# Side-chain edits to a minibinder against the toxin RelE

The binder covered a patch of the addiction module toxin RelE from Rhodobacterales, formed by two helical stretches and a short strand with its adjoining loop. The helices mixed aliphatic side chains with charged ones, while the strand and loop offered exposed backbone. All structures were computed, and every statement about binding is a prediction from a modeled interface rather than a measurement.

Target sequence: MELLMQIEGYTPLGERHETDELHMWVSQGLVDFLKAERLGANRKHVDKVVLTLGNLRRNGFRDLSNSTLFVPEGRFPAGRPGMADMAVYAAKSYQLRVYGGIVRIRGQSVFLCPEGTVKKQNKADQAQLKRVAKILGEYHER

Starting 64-residue minibinder: METRRRIGGYDVIVIGSDEDDSVGLLFITLTEVDDPSTRKTYILEKDPDETVDDVVRRLIDFVR

Co-folded model of the target and the binder:
Amino acid sequence: MELLMQIEGYTPLGERHETDELHMWVSQGLVDFLKAERLGANRKHVDKVVLTLGNLRRNGFRDLSNSTLFVPEGRFPAGRPGMADMAVYAAKSYQLRVYGGIVRIRGQSVFLCPEGTVKKQNKADQAQLKRVAKILGEYHER
Amino acid sequence: METRRRIGGYDVIVIGSDEDDSVGLLFITLTEVDDPSTRKTYILEKDPDETVDDVVRRLIDFVR
């Protein structure tokens, strides 16, 4: 077994194998949100989003590049001087969204997922996307 | 739905499907015995040929 990467406030999504393309980490707040949504009408949608994230962990972006289940939401300021904007992506099923992006942590590529939402409007909440990008910028090592 | 057990120095809460789902998704909360500040929740998949306890033991080995 590899030494476990540790990211404060996050747990790994699923079990990473040596052949997986990415590390995948979800915040405890996101886990609580998904657990709550899984108890109601969004149960199947939680399962679909988690499966999409599992596929992303295993295969990277190649299998998802033409998918409606995984889409770029844009690039937003990292909130740190001199740092490039952070790309934010959504894994989605119906109204359910999980937001995350690629960060570099201790030399590894990590898809970090801080937050999710139930989207009630056609446009993504820009304040939430900007918040996610700032969180990604906090974890990103360069 | 929710089950509780104590394994390997952890208090364990497992939340999974009430029915046999094709997606064996488990939410597993681990807390070290007598230390509530260590509580963390993990999302794991259960293979059809393993038990919930198999997944829990695998997780505990992973986090140690």

In the starting model, the binder's third strand lay against the target's helices, and its fourth ran alongside target residues Thr11 to Glu15. Each variant was made from the current lead, initially the starting design, and compared with it. All edits refer to binder positions.

(1) The I43K, L44F variant's predicted binding fell far below that of the current lead. No reliable pose was obtained. On the fourth strand, Ile43 had packed against target Leu13 and Val31 and shared a backbone hydrogen bond with target Gly14, while Leu44 had rested on target Glu15. Placing a charged lysine among nonpolar groups was a plausible cause, although the bulkier Phe44 may have contributed.

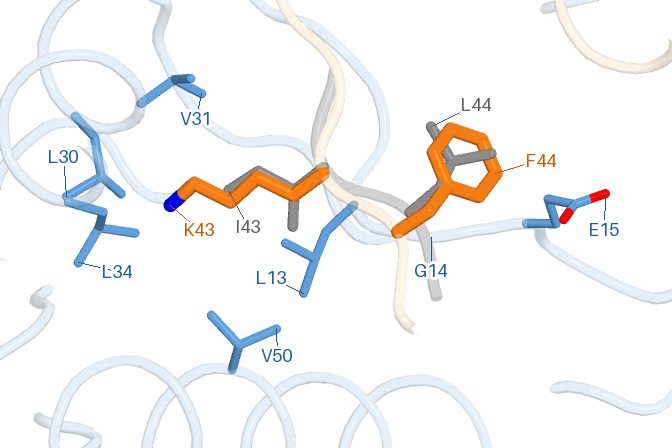
I43K and L44F laid onto the earlier design's pose near target Leu13, Gly14, Glu15 and Val31, with old side chains gray, new ones orange and target residues blue. These views use one predicted model apiece and draw its polar contacts as dashes; the discussion ignores those that don't recur across predictions.

(2) With Y42T and F62M present, the binder's hold was predicted to loosen greatly. Tyr42, on the fourth strand, had covered target Thr11 and Pro12, whereas Thr42 only hydrogen-bonded to Thr11. In the binder's helix, Met62 touched target Glu15 instead of Pro12. Pro12 thus lost both aromatic partners, and binder Phe27, Thr41 and Ile43 each lost a contact, which new contacts elsewhere apparently could not offset.

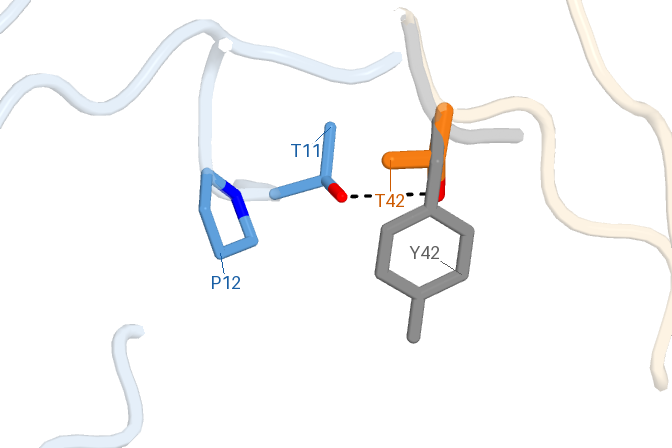
Y42T beside target Thr11 and Pro12.

(3) The I15V, E32R variant was expected to bind more tightly than the current lead. Val15, on the second strand, packed against target Lys35 just as isoleucine had. Position 32, on the third strand, made no lasting target contact with either charge. The contacts did not explain the gain, and neither edit could be credited alone. Both were carried forward.

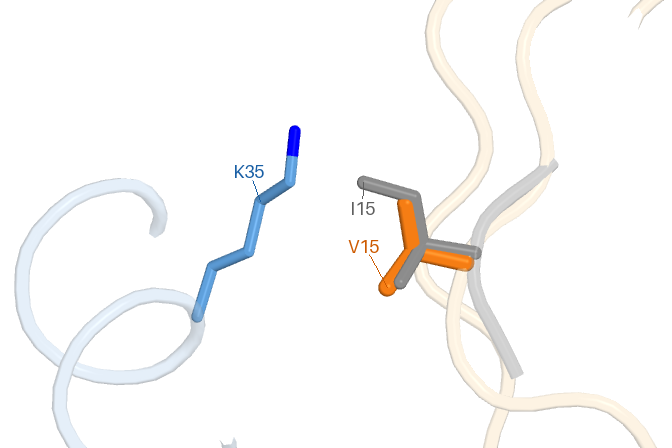
I15V beside target Lys35.

(4) The V15Q, R64Y variant underperformed the current lead in predicted binding. Gln15 kept valine's packing on target Lys35, hydrogen-bonded to that residue's backbone and reached target Leu39. Binder Glu2 also gained a salt bridge to Lys35. At the C-terminus, Tyr64 lost the arginine's faint contact with target Leu3. The added contacts brought no net benefit, perhaps because a polar amide is costly to shield from water.

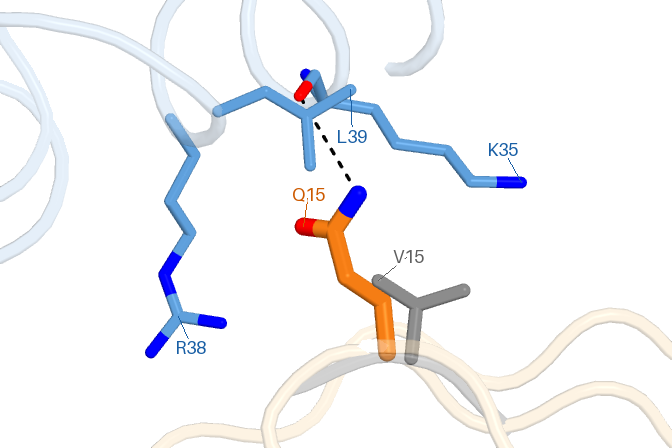
V15Q with target Lys35, Arg38 and Leu39.

(5) Given D21E and K40N, the modeled hold on the target weakened. Asp21, in a loop, had formed salt bridges with target Arg38 and Arg43. The longer Glu21 packed on Arg43 and kept that bridge but lost the other, while remaining near the like charge of target Asp47. Asn40, on the fourth strand, touched target Thr11 as lysine had. The shorter acid probably fitted the arginine pair better.

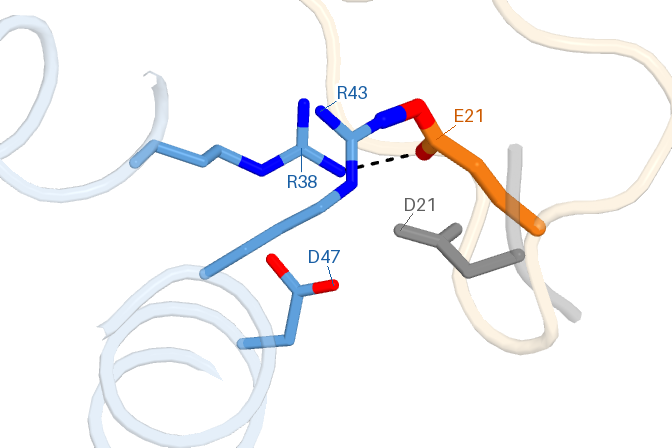
D21E with target Arg38, Arg43 and Asp47.

(6) The V15Y, T29E variant was expected to bind about as well as the current lead, which was retained. Tyr15 packed on target Lys35 as valine had, suggesting room for a larger side chain. On the third strand, Thr29 had only grazed Lys35, and Glu29 formed no stable contact despite its complementary charge.

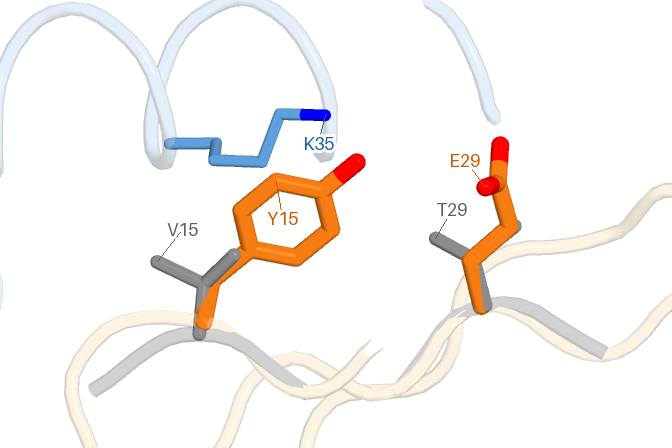
V15Y and T29E near target Lys35.

(7) The L44P, E45D variant's computed binding fell short of the current lead's. Leu44 had packed on target Gly14 and Glu15, but Pro44 merely brushed Gly14. Asp45 exchanged a marginal contact with target Leu51 for packing on Gly14, a hydrogen bond to the Glu15 backbone and a salt bridge with target Arg57. Proline lacks an amide hydrogen and suits strands poorly, so distortion of the fourth strand may have outweighed these gains.

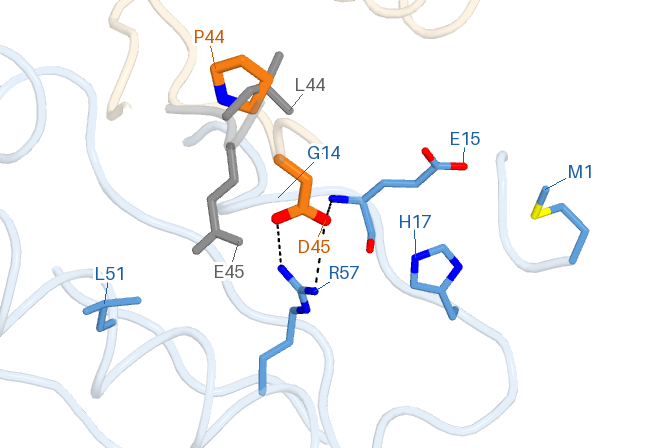
L44P and E45D with target Gly14, Glu15, Leu51 and Arg57.

(8) With F27Y and I43L in place, the predicted hold loosened severely. The model yielded no dependable pose. Phe27, on the third strand, had sat among target Val31, Leu34, Lys35 and Arg38, and Ile43 had also packed on Val31. Adding a hydroxyl to one and shifting the branch point of the other may together have spoiled a closely fitted nonpolar cluster.

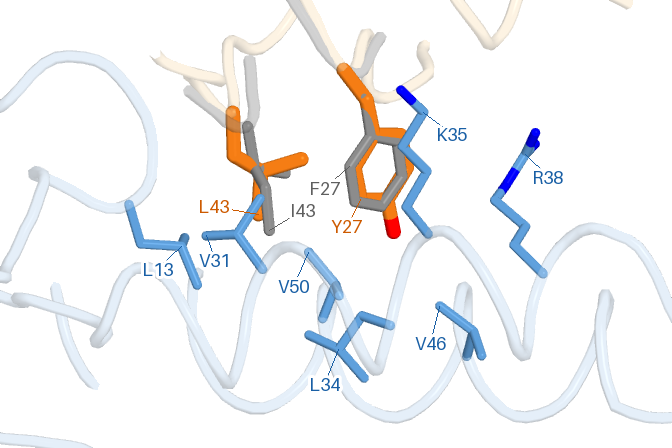
F27Y and I43L with target Leu13, Val31, Leu34, Lys35 and Arg38.

(9) The L25H, T29K variant was expected to bind far less tightly than the current lead. Its position on the target was uncertain. Leu25, on the third strand, had packed against target Arg38, Asp47 and Val50, a space that a flat, polar imidazole might fill poorly. Lys29 also brought a positive charge to a position near target Lys35. Either change could have been responsible.

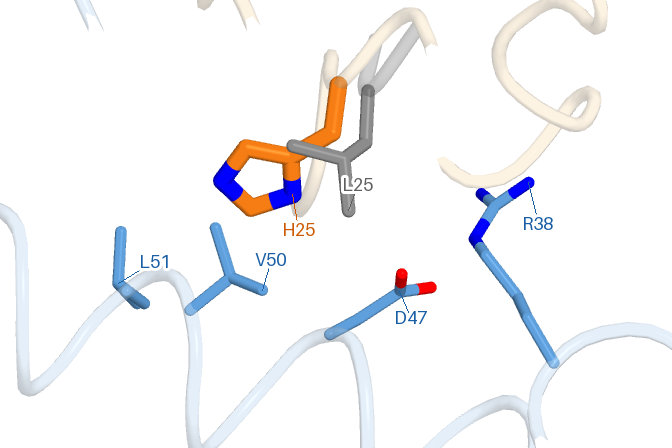
L25H with target Arg38, Asp47, Val50 and Leu51.

(10) In predicted binding, the L25M, Y42F variant trailed the current lead by a wide margin. Met25 kept target Val50 but lost Arg38 and Asp47, while Phe42 kept target Thr11 but lost Pro12. The backbone hydrogen bond from binder Thr41 to Thr11 also disappeared, and new salt bridges from binder Glu45 to target Arg57 and Arg58 did not compensate. Both edits were conservative, suggesting that exact shape mattered at one or both sites.

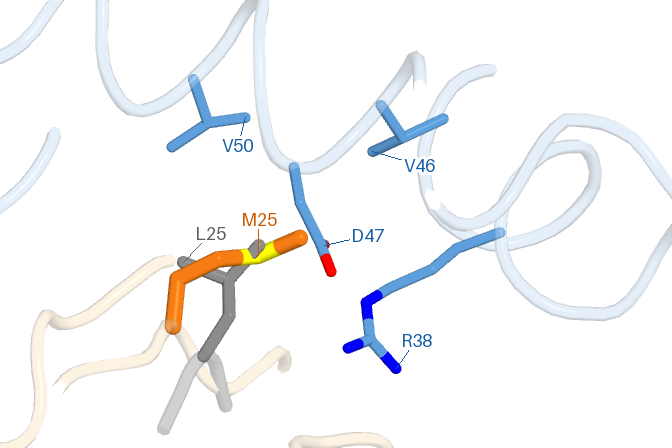
L25M with target Arg38, Val46, Asp47 and Val50.

(11) When F27Y was paired with K40R, the modeled hold slackened. Tyr27 still touched target Lys35 and Arg38 but no longer Val31 or Leu34, as though its hydroxyl kept the ring off the nonpolar surface. Arg40 retained target Thr11 and added Gln28, while binder Ile43 lost target Leu13. The setback was smaller than in variant 8, hinting that I43L had carried a cost of its own there.

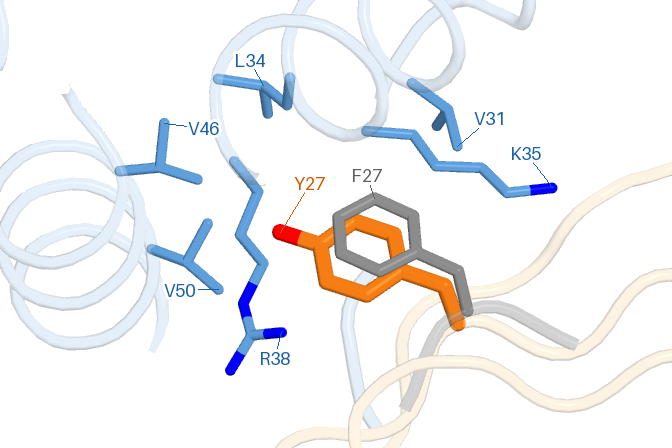
F27Y with target Val31, Leu34, Lys35 and Arg38.

(12) The S22P, E45Q variant was expected to bind more tightly than the current lead. Neither serine nor proline at loop position 22 made a persistent target contact, and Gln45 grazed target Leu51 as glutamate had. The contacts therefore offered no explanation. Proline may have stiffened the loop next to binder Asp21, or removing a charge near Leu51 may have helped. Both edits were carried forward.

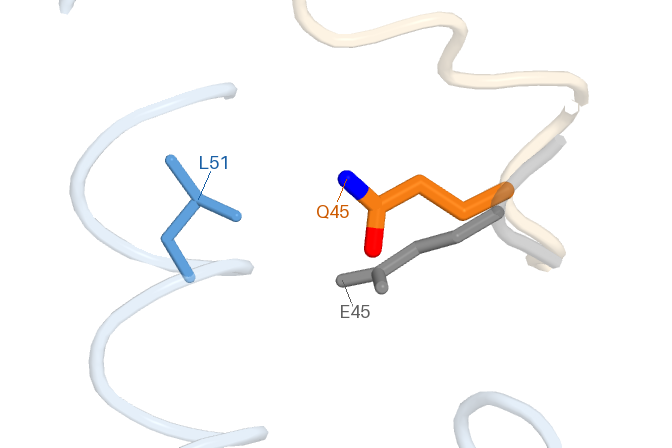
E45Q beside target Leu51.

(13) The L44N, F62V variant's predicted binding paralleled that of the current lead, which was kept. Asn44 only skimmed target Gly14 and Glu15, where leucine had packed on Glu15, and Val62 gave up the contact with target Pro12. Both original side chains thus seemed peripheral, which pointed to Y42T as the likelier source of the loss in variant 2.

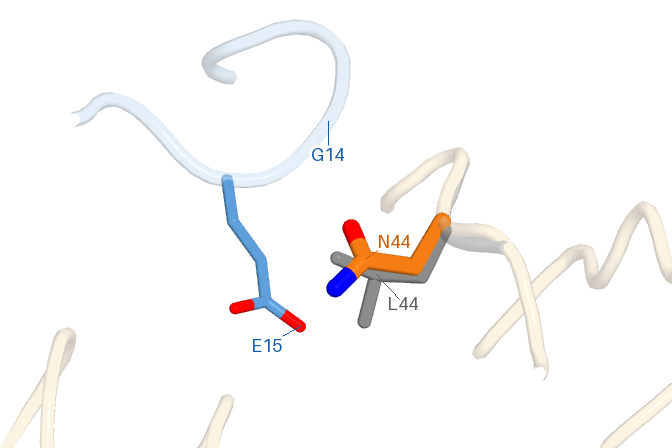
L44N near target Gly14 and Glu15.

(14) With F27L and L44M present, the hold was predicted to weaken sharply. Leu27 kept only target Lys35, losing Val31, Leu34 and Arg38. Met44 retained target Glu15 and also packed on Gly14. The loss most likely arose at position 27, where leucine preserved hydrophobicity but lacked the reach and breadth of the ring.

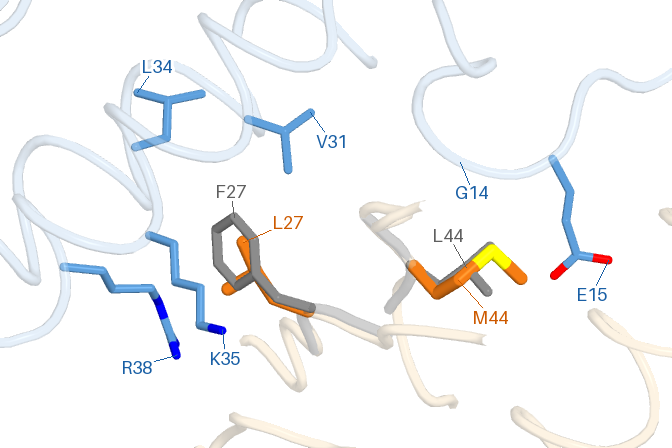
F27L and L44M with target Gly14, Glu15, Val31, Leu34, Lys35 and Arg38.

(15) The F27D, Y42H variant was expected to bind much more weakly than the current lead. No trustworthy pose emerged. Although target Lys35 and Arg38 bordered position 27, a short carboxylate could hardly replace a ring packed against Val31 and Leu34. His42 simultaneously put a smaller ring where tyrosine had covered target Thr11 and Pro12.

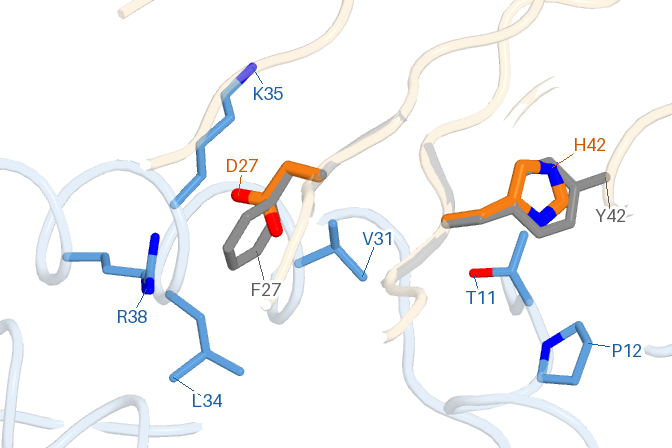
F27D and Y42H laid onto the earlier design's pose near target Thr11, Pro12, Val31, Leu34, Lys35 and Arg38.

(16) The L25F, K40E variant's modeled binding lay far below the current lead's. Phe25 kept target Asp47 and Val50 but traded Arg38 for Leu51, suggesting that the ring could not settle where leucine had. Glu40 still touched target Thr11, though an effect of its reversed charge could not be excluded.

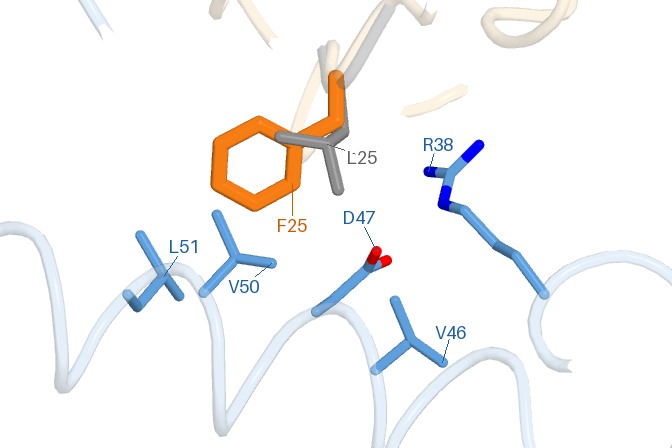
L25F with target Arg38, Asp47, Val50 and Leu51.

(17) Given F27S and R64M, the predicted hold loosened drastically. The binder could not be placed with confidence. Arg64 had made only slight contact with target Leu3, so the likelier cause was Ser27, too small and polar to cover the helical surface that phenylalanine had occupied.

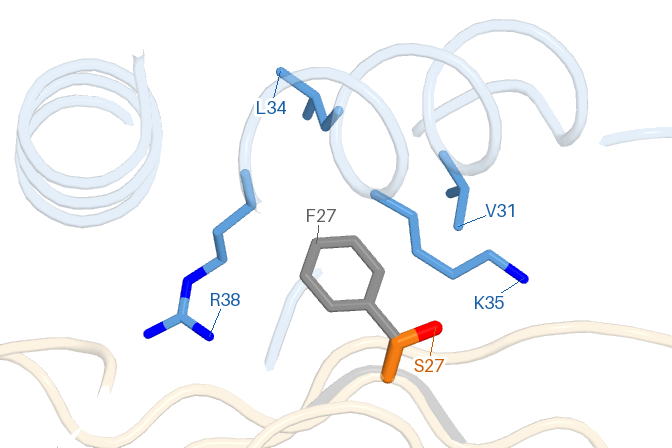
F27S laid onto the earlier design's pose near target Val31, Leu34, Lys35 and Arg38.

The best design overall was variant 12, carrying I15V, S22P, E32R and E45Q. It was predicted to bind better than the starting design, with a confidently modeled interface.

Final sequence: METRRRIGGYDVIVVGSDEDDPVGLLFITLTRVDDPSTRKTYILQKDPDETVDDVVRRLIDFVR

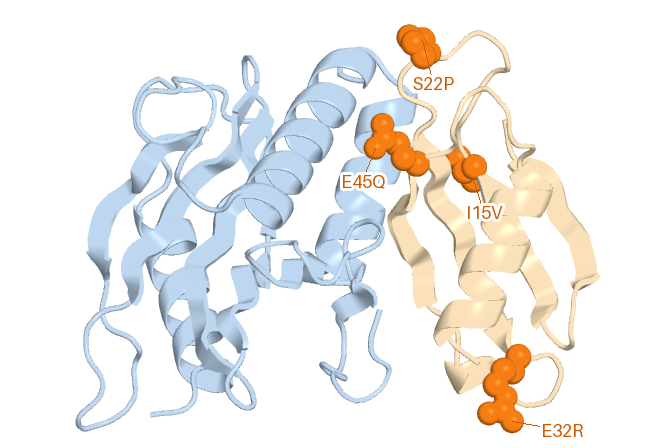
The whole final complex, with the target pale blue, the binder pale orange and side chains that differ from the start as orange spheres.

The predictions favored a closely fitted nonpolar center: binder Phe27 against target Val31, Leu34, Lys35 and Arg38, binder Leu25 against target Arg38, Asp47 and Val50, and binder Ile43 against target Leu13 and Val31. Alongside these, they favored Tyr42 over target Thr11 and Pro12, backbone hydrogen bonds from binder Thr41 and Ile43, and a short acid at position 21 facing target Arg38 and Arg43. In the final model, binder Asp18 also paired with Arg43.

Every variant that altered position 25, 27, 42 or 43 was predicted to bind worse, even with conservative replacements, although each carried a second edit. The models therefore argued against polar, charged or differently shaped side chains there, and probably against proline in the fourth strand. Positions 15, 29, 44 and 62 tolerated some change. The predicted gains came from edits at the margin of the interface or away from it, with the center left intact.